The target is a bacterial protein containing a TfoX N-terminal domain. Its binding site spans several strands and the loops around them, and the binder is a helical minibinder of 94 residues.

Target sequence: MTLDRRFASVSANLVAQDPAVEQGRMLHAPGLKISGKFFAFASREDLYVKLPAARVHELLDSGAGRPCEIRKGSPMREWIRLDPIDEDACVAYVNEARDFVARQPRR

Starting binder: QLKKFKRYELTAENVEEALERFFREIRKNLSEDDPEGIVDAIREFFSSYTIDRDNTDDVRDYAFLFLFMYFPKGAADPEVVDEAYEIADEFFSQ

Predicted complex (target, then binder):
Amino acid sequence: MTLDRRFASVSANLVAQDPAVEQGRMLHAPGLKISGKFFAFASREDLYVKLPAARVHELLDSGAGRPCEIRKGSPMREWIRLDPIDEDACVAYVNEARDFVARQPRR
Amino acid sequence: QLKKFKRYELTAENVEEALERFFREIRKNLSEDDPEGIVDAIREFFSSYTIDRDNTDDVRDYAFLFLFMYFPKGAADPEVVDEAYEIADEFFSQ
């Protein structure tokens, strides 16, 4: 099963379970928003999630994630690119991101 | 009367739509063979907005994510990518 298919399934389930979550698009990539803010999207078989900067650093340092960067050496602070090994890992990352973004003040 | 330059404020609420519309327009109107034209269009886009000081990090993140999504191919000229980054970084560093 591809990540894009996996993310579609995870997204549909989350939208059904949490009325604050809705589907959206990051340019052309399917994504998820909570209270109008993106917290996850899938593009070209990578999962992108918004997480606290310390958590992003942890995932980069462990090698579990790769940086989101246009310019090499200038990664985004609160976004990370992931390749979850299975659906449970995908769900875990997506839920972690939802919880993080839900806690943020509206801006 | 002071004629403040009537720029739209780029906000967390509108940045997704503004960037999507902009990138759709440059795909229609500019060739991938015109990297200087693409950079000029990006510069003009940011020059037409002011930044919402209370939401700068979120708006910055969306803009960089959209630039990242626009330049996903290894075929993008690194100098074009670097210049697009510098334009966006300068806008958000004010």

The target's strands offer Met26, Phe38, Phe41, Tyr48 and Trp79, its loops add Leu27, Ile70 and Met76, and lysines and arginines lie among them. All structures and outcomes here are computational estimates, with nothing measured. Each trial mutates the reference, the best design so far, which is initially the starting binder. Mutated residues are always the binder's, and the partners they touch are the target's.

What happens with Y62W and D82N? Tyr62, in the binder's third helix, lies against target Met26 and Phe38 and hydrogen-bonds to the Phe38 backbone, while Asp82, in the fourth, forms a salt bridge with Arg71. The modelled interface deteriorates sharply, leaving no reliable binding arrangement. Tryptophan may fit the tyrosine's place poorly, and asparagine gives up the charge, but we cannot separate the two effects.

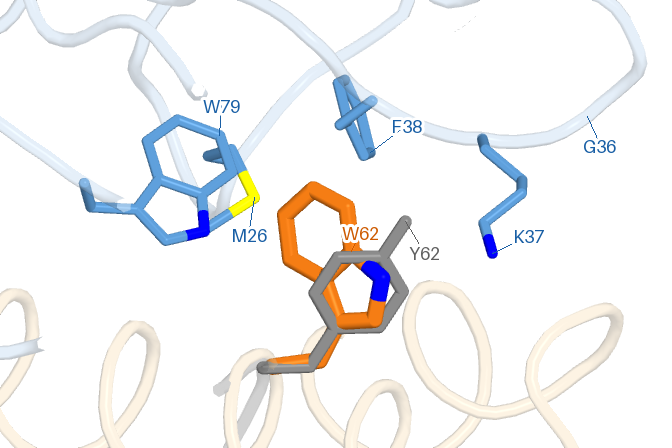
Y62W near target Met26, Phe38 and Trp79, with the old side chain in gray, the new one in orange and target residues in blue. Here and below, any dashes link polar atoms that lie close in one sampled model; the text goes by what most predictions agree on, which may be fewer bonds.

How do L65M and L67H fare? Both sit in the third helix, Leu65 among target Met26, Phe41, Met76 and Trp79, and Leu67 against Ile70. The pair is predicted to be very harmful, and the binder cannot be placed with confidence. A more flexible methionine and a polar histidine may suit these greasy surfaces less well than leucine.

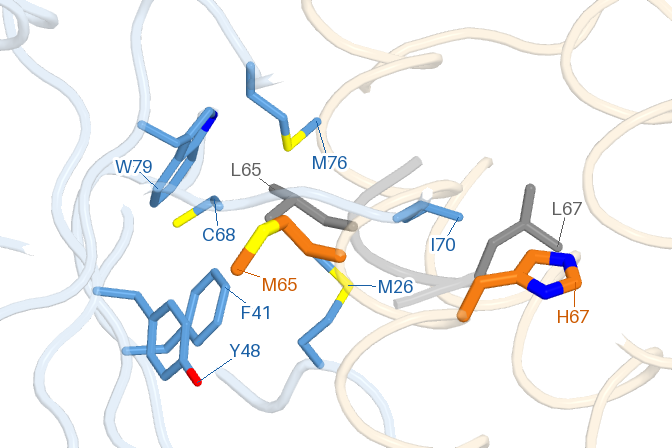
L65M and L67H with target Met26, Phe41, Ile70, Met76 and Trp79.

What about F68I and K73Y, further along that helix? Phe68 rests on target Tyr48, Glu69 and Ile70, and Lys73 only grazes Arg44. This is a better predicted binder and becomes the reference. Ile68 meets Cys68, Glu69 and Ile70 of the target, Tyr73 brushes Glu69, and binder Asp61 gains a hydrogen bond to Trp79. The smaller side chain may let the helix settle, or losing a positive charge near Arg44 may help.

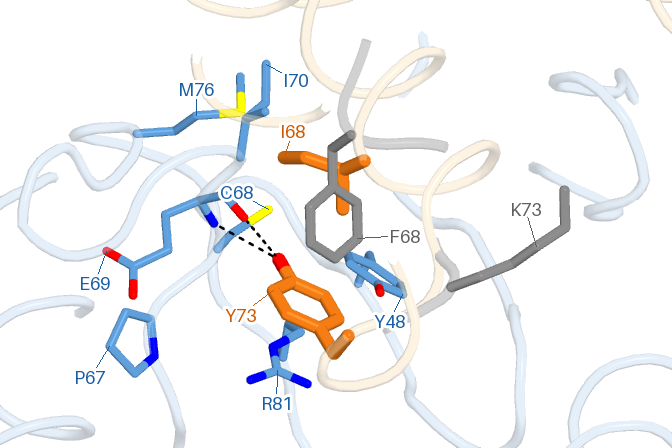
F68I and K73Y beside target Tyr48, Cys68, Glu69 and Ile70.

Where do D58N and P72D take us? Near opposite ends of the third helix, Asp58 pairs with target Lys37 and Pro72 has only slight contact with Arg44. The modelled interface improves, and both mutations are carried forward. Asn58 loses the salt bridge and just reaches Lys50, but Asp72 hydrogen-bonds to Tyr48 and makes a backbone hydrogen bond with Arg44. Those new bonds plausibly outweigh the loss.

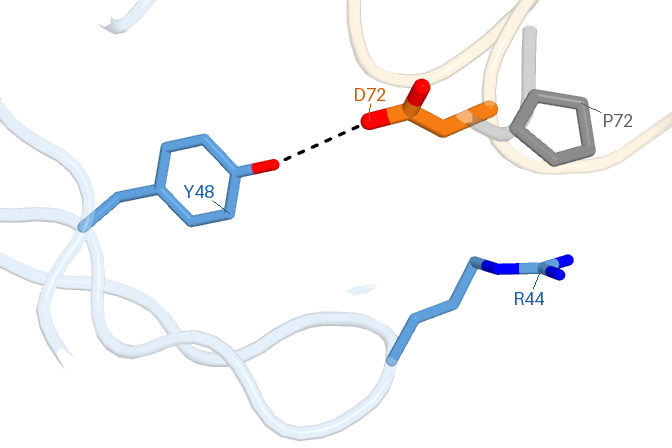
P72D with target Arg44 and Tyr48.

What do N55D and D61E do? Asn55, in a loop, skims target Arg107. Asp61, in the third helix, forms a salt bridge with Lys50 and touches Met76 and Trp79, close to the like-charged Glu78. The combination is predicted to be harmless but no gain, so the reference stays. Asp55 finds no lasting partner, while Glu61 keeps the salt bridge and hydrogen-bonds to Trp79, apparently doing much the same job as aspartate.

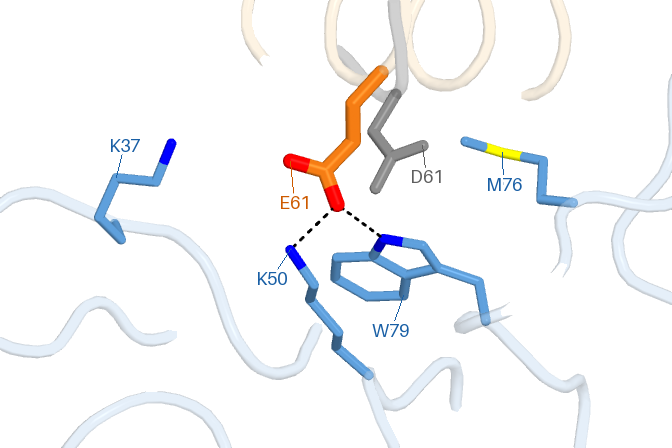
D61E among target Lys37, Lys50, Met76 and Trp79.

And if the third helix takes D61L, F64M and L67V? Asp61 pairs with target Lys50, Phe64 covers Ile70 and Met76, and Leu67 also leans on Ile70. The result is a far poorer predicted binder with no dependable pose. Leucine cannot make the salt bridge, and the other two mutations may thin the packing around Ile70.

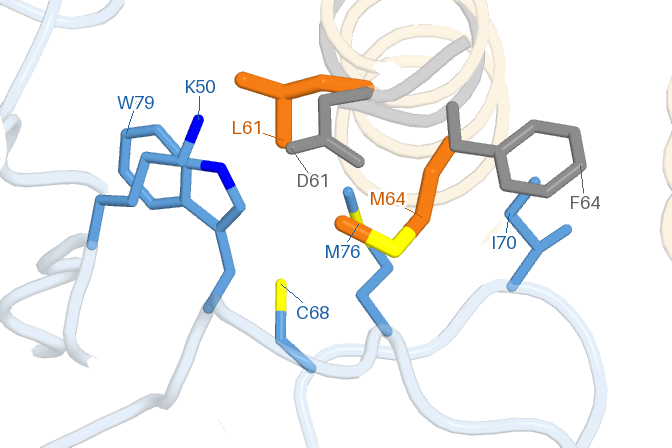
F64M and D61L, overlaid on the earlier design's pose, near target Lys50, Ile70, Met76 and Trp79.

What follows from A12L, M69V and V81K? Ala12, in a loop, has no steady partner. Met69, in the third helix, spreads across target Met26, His28, Phe41, Ser43 and Tyr48, and Val81, in the fourth, touches Ile70. Together they are predicted to be helpful, giving a new reference. Leu12 grazes Gly36 and Lys37, Val69 sits on Leu27 and Phe41, and Lys81 still meets Ile70. Binder Tyr62 regains Met26 and shifts its hydrogen bond to the Arg25 backbone. Compact valine may seat the helix better, though no single mutation can claim the credit.

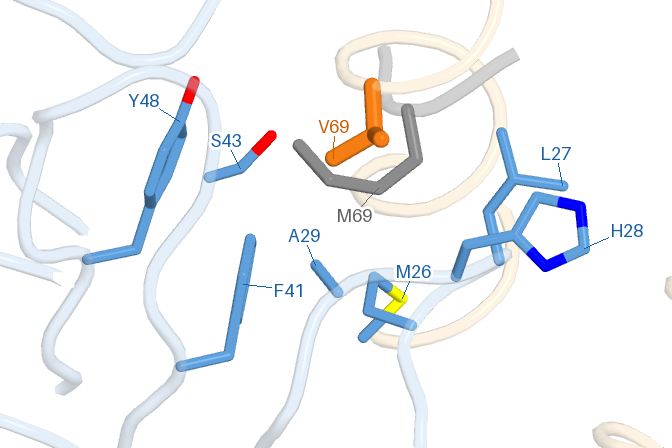
M69V with target Met26, Leu27, His28, Phe41, Ser43 and Tyr48.

How does the design respond to E20N, I51V and Y85A? Glu20, in the first helix, lightly touches target Arg25 and Leu27, and loop residue Ile51 has no regular contact. Tyr85, in the fourth helix, lies along Ile70, Arg71 and Ser74. The modelled interface deteriorates greatly. Asn20 still grazes Leu27 and Val51 remains uninvolved, but Ala85 loses Ser74 and binder Lys81 leaves Ile70. Removing the ring probably weakens the hold on this target loop.

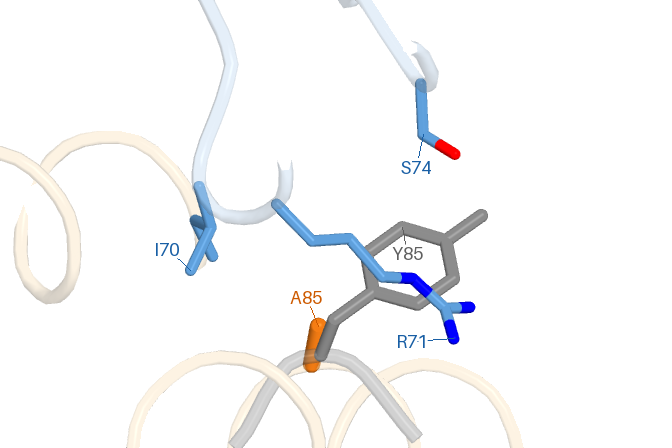
Y85A beside target Ile70, Arg71 and Ser74.

What would you expect of L12F and F66A? Leu12 brushes target Gly36 and Lys37 from its loop, and Phe66, in the third helix, rests on Leu27. They make a much poorer predicted binder. Phe12 lies on Gly36 and Ala66 still reaches Leu27, so the contacts explain little. Losing the large ring at 66 may leave a gap.

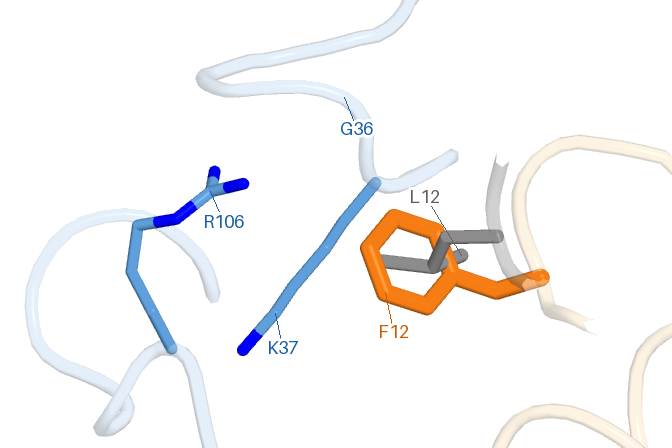
L12F near target Gly36, Lys37 and Arg106.

How about E16Y with Y73N? Glu16, in the first helix, forms a salt bridge with target Lys33, and Tyr73, in the third, now leans on Arg44. The pair is predicted to be harmful. Tyr16 contacts Arg25 and Phe38 and hydrogen-bonds to the Arg25 backbone, while Asn73 bonds to His28. These gains may not repay the lost charge pair and the departure from Arg44.

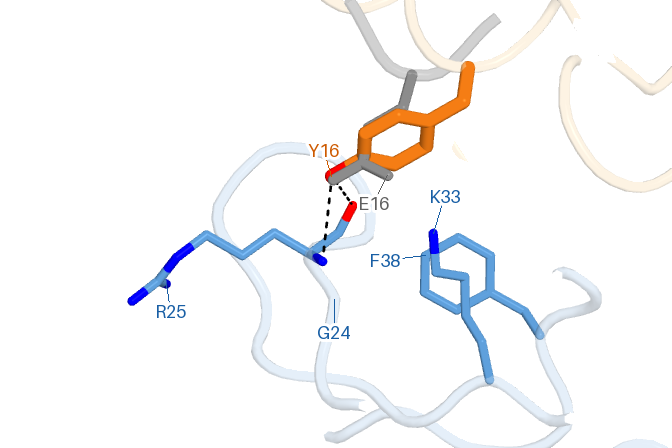
E16Y with target Arg25, Lys33 and Phe38.

What comes of F71I and D72Q, late in the third helix? Phe71 presses on target Ile70. Asp72 has its hydrogen bonds with Arg44 and Tyr48 and, in this reference, a salt bridge with Arg81. The modelled interface deteriorates badly. Ile71 hardly reaches Ile70, and Gln72 keeps the hydrogen bonds and adds one to Ser43 but loses the salt bridge. Reduced packing, lost charge or both could be responsible.

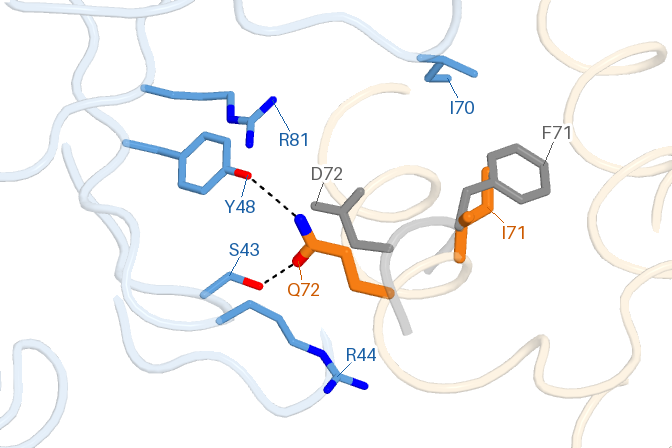
D72Q and F71I among target Ser43, Arg44, Tyr48, Ile70 and Arg81.

What if S31E, D61E and D82E come together? Loop residue Ser31 has no steady partner, Asp61 engages target Lys50, Met76 and Trp79, and Asp82 touches Arg71. This is predicted to be strongly harmful. Glu31 contacts nothing consistently, Glu61 keeps its partners but approaches the like-charged Glu78, and Glu82 pairs with Arg71. Binder Asp72 loses its salt bridge with Arg81. Since D61E was tolerated in an earlier combination, the cause is unclear.

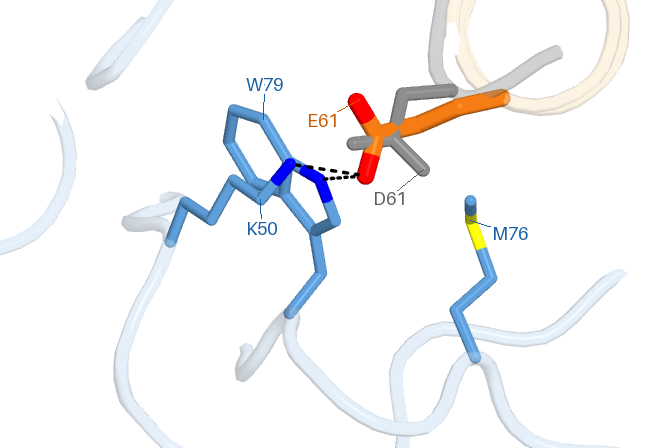
D61E beside target Lys50, Met76 and Trp79.

What is the effect of E17R, R21K and A75Y? Glu17 and Arg21 lie in the first helix and Ala75 in a loop, none in steady contact with the target. The trio is predicted to be harmless, with no benefit, and is not kept. The new side chains find no lasting partners either, which probably explains why so little changes.

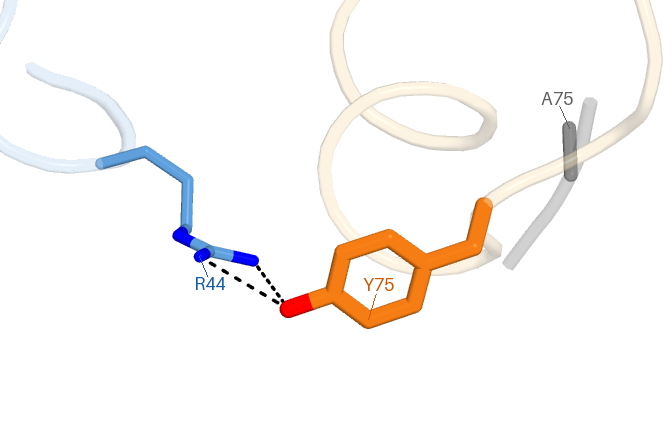
A75Y with target Arg44.

How do D61F and Y62V play out in the third helix? Asp61 bonds with target Lys50 and Trp79, while Tyr62 lies on Met26 and Phe38 and bonds to the Arg25 backbone. The variant is a far poorer predicted binder, without a trustworthy placement. Neither new side chain can form those polar bonds, and valine probably covers too little of the hydrophobic surface.

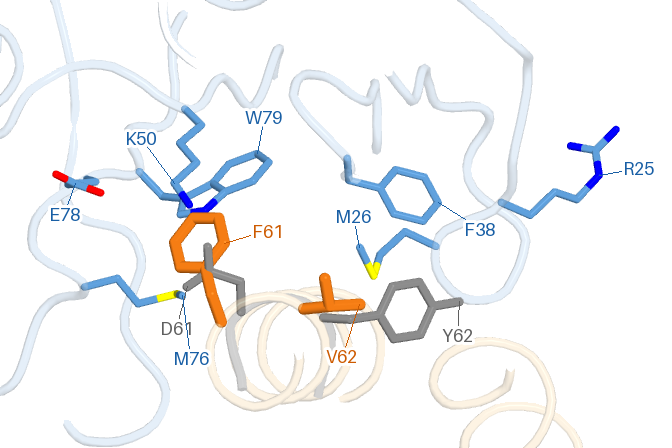
D61F and Y62V, overlaid on the earlier design's pose, with target Arg25, Met26, Phe38, Lys50 and Trp79.

What about L65E and V69W, a helical turn apart? Leu65 nestles among target Met26, Phe41, Met76 and Trp79, and Val69 meets Leu27 and Phe41. The modelled interface deteriorates severely, and no convincing complex emerges. Burying a charge among nonpolar residues is likely costly, and tryptophan may be too bulky for the valine's space.

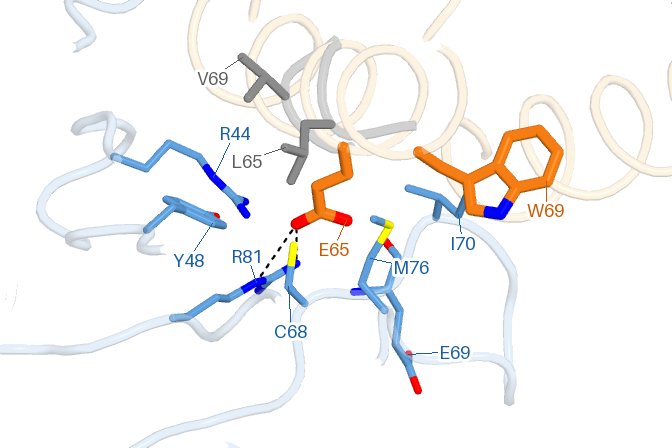
L65E and V69W near target Arg44, Tyr48, Ile70 and Met76.

Where do Y70I and Y85W lead? Tyr70, in the third helix, just touches target Leu27, and Tyr85, in the fourth, lies along Ile70, Arg71 and Ser74. The outcome is a poorer predicted binder. Both replacements keep the same partners, so the contacts offer no clear reason, though the larger ring at 85 may fit less well.

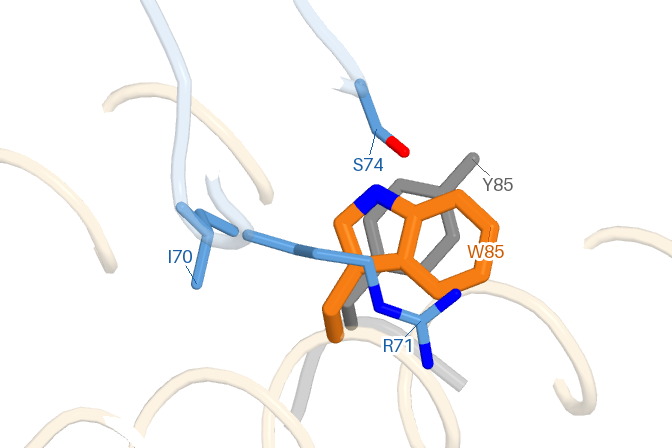
Y85W against target Ile70, Arg71 and Ser74.

What do D57I, D61V and L67Y bring to the third helix? Asp57 and Asp61 form salt bridges with target Arg107 and Lys50, respectively, and Leu67 rests on Ile70. The set is predicted to be very harmful, with the binder's position left uncertain. Nonpolar replacements cannot pair with those positive charges, and tyrosine may not match leucine's fit.

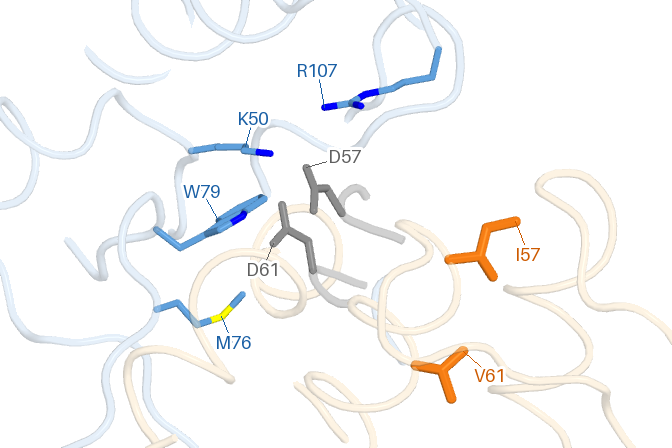
D61V and D57I, overlaid on the earlier design's pose, near target Lys50, Met76, Trp79 and Arg107.

And what of E16F with E86Q? Glu16, in the first helix, pairs with target Lys33, and Glu86, in the fourth, with Arg71. The modelled interface deteriorates. Phe16 reaches Met26, Phe38 and Phe41, but Gln86 only grazes Arg71, and binder Asp61 loses its salt bridge with Lys50. As with tyrosine at 16, extra packing seems not to make up for lost charge pairing.

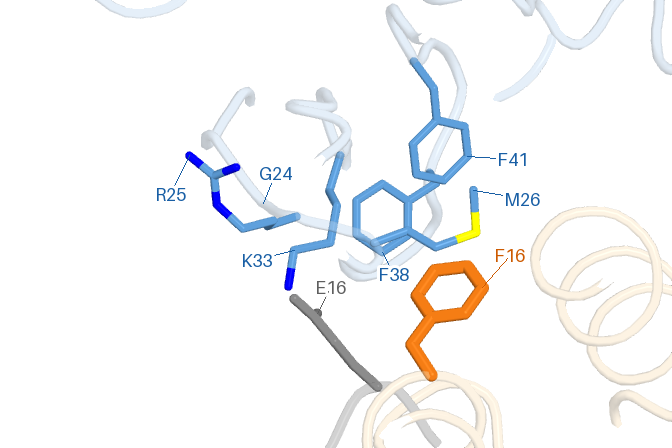
E16F with target Met26, Lys33, Phe38 and Phe41.

The best design is therefore the reference from the seventh trial, carrying A12L, D58N, F68I, M69V, P72D, K73Y and V81K. It is a far better predicted binder than the start, and its interface is modelled with confidence.

Final binder: QLKKFKRYELTLENVEEALERFFREIRKNLSEDDPEGIVDAIREFFSSYTIDRDNTDNVRDYAFLFLIVYFDYGAADPEVKDEAYEIADEFFSQ

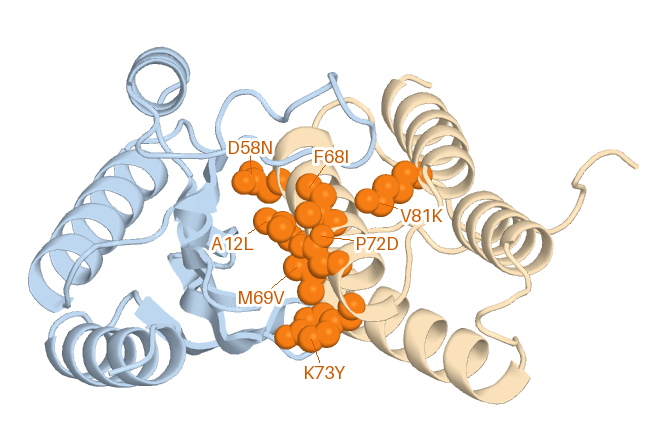
The whole final complex, with the target in pale blue, the binder in pale orange and side chains that differ from the start as orange spheres.

For this target, the predictions favor a third helix with a closely fitted hydrophobic face, bearing in mind that mutations were always tested in groups. Binder Tyr62, Leu65, Phe66 and a compact Val69 cover the target surface formed by Met26, Leu27, Phe38, Phe41 and Trp79. Binder Phe64, Leu67, Ile68 and Phe71 gather around target Ile70, supported by Tyr85 from the fourth helix.

Around that core, the predictions favor acidic binder residues facing positive target ones: Glu16 with Lys33, Asp57 with Arg107, Asp61 with Lys50, Glu86 with Arg71, and Asp72 with Arg81, where it also hydrogen-bonds to Tyr48 and Arg44. They argue against trading these acids for uncharged side chains, putting a charge at 65 or bulk at 69, and shrinking the aromatic rings at 62, 66, 71 and 85.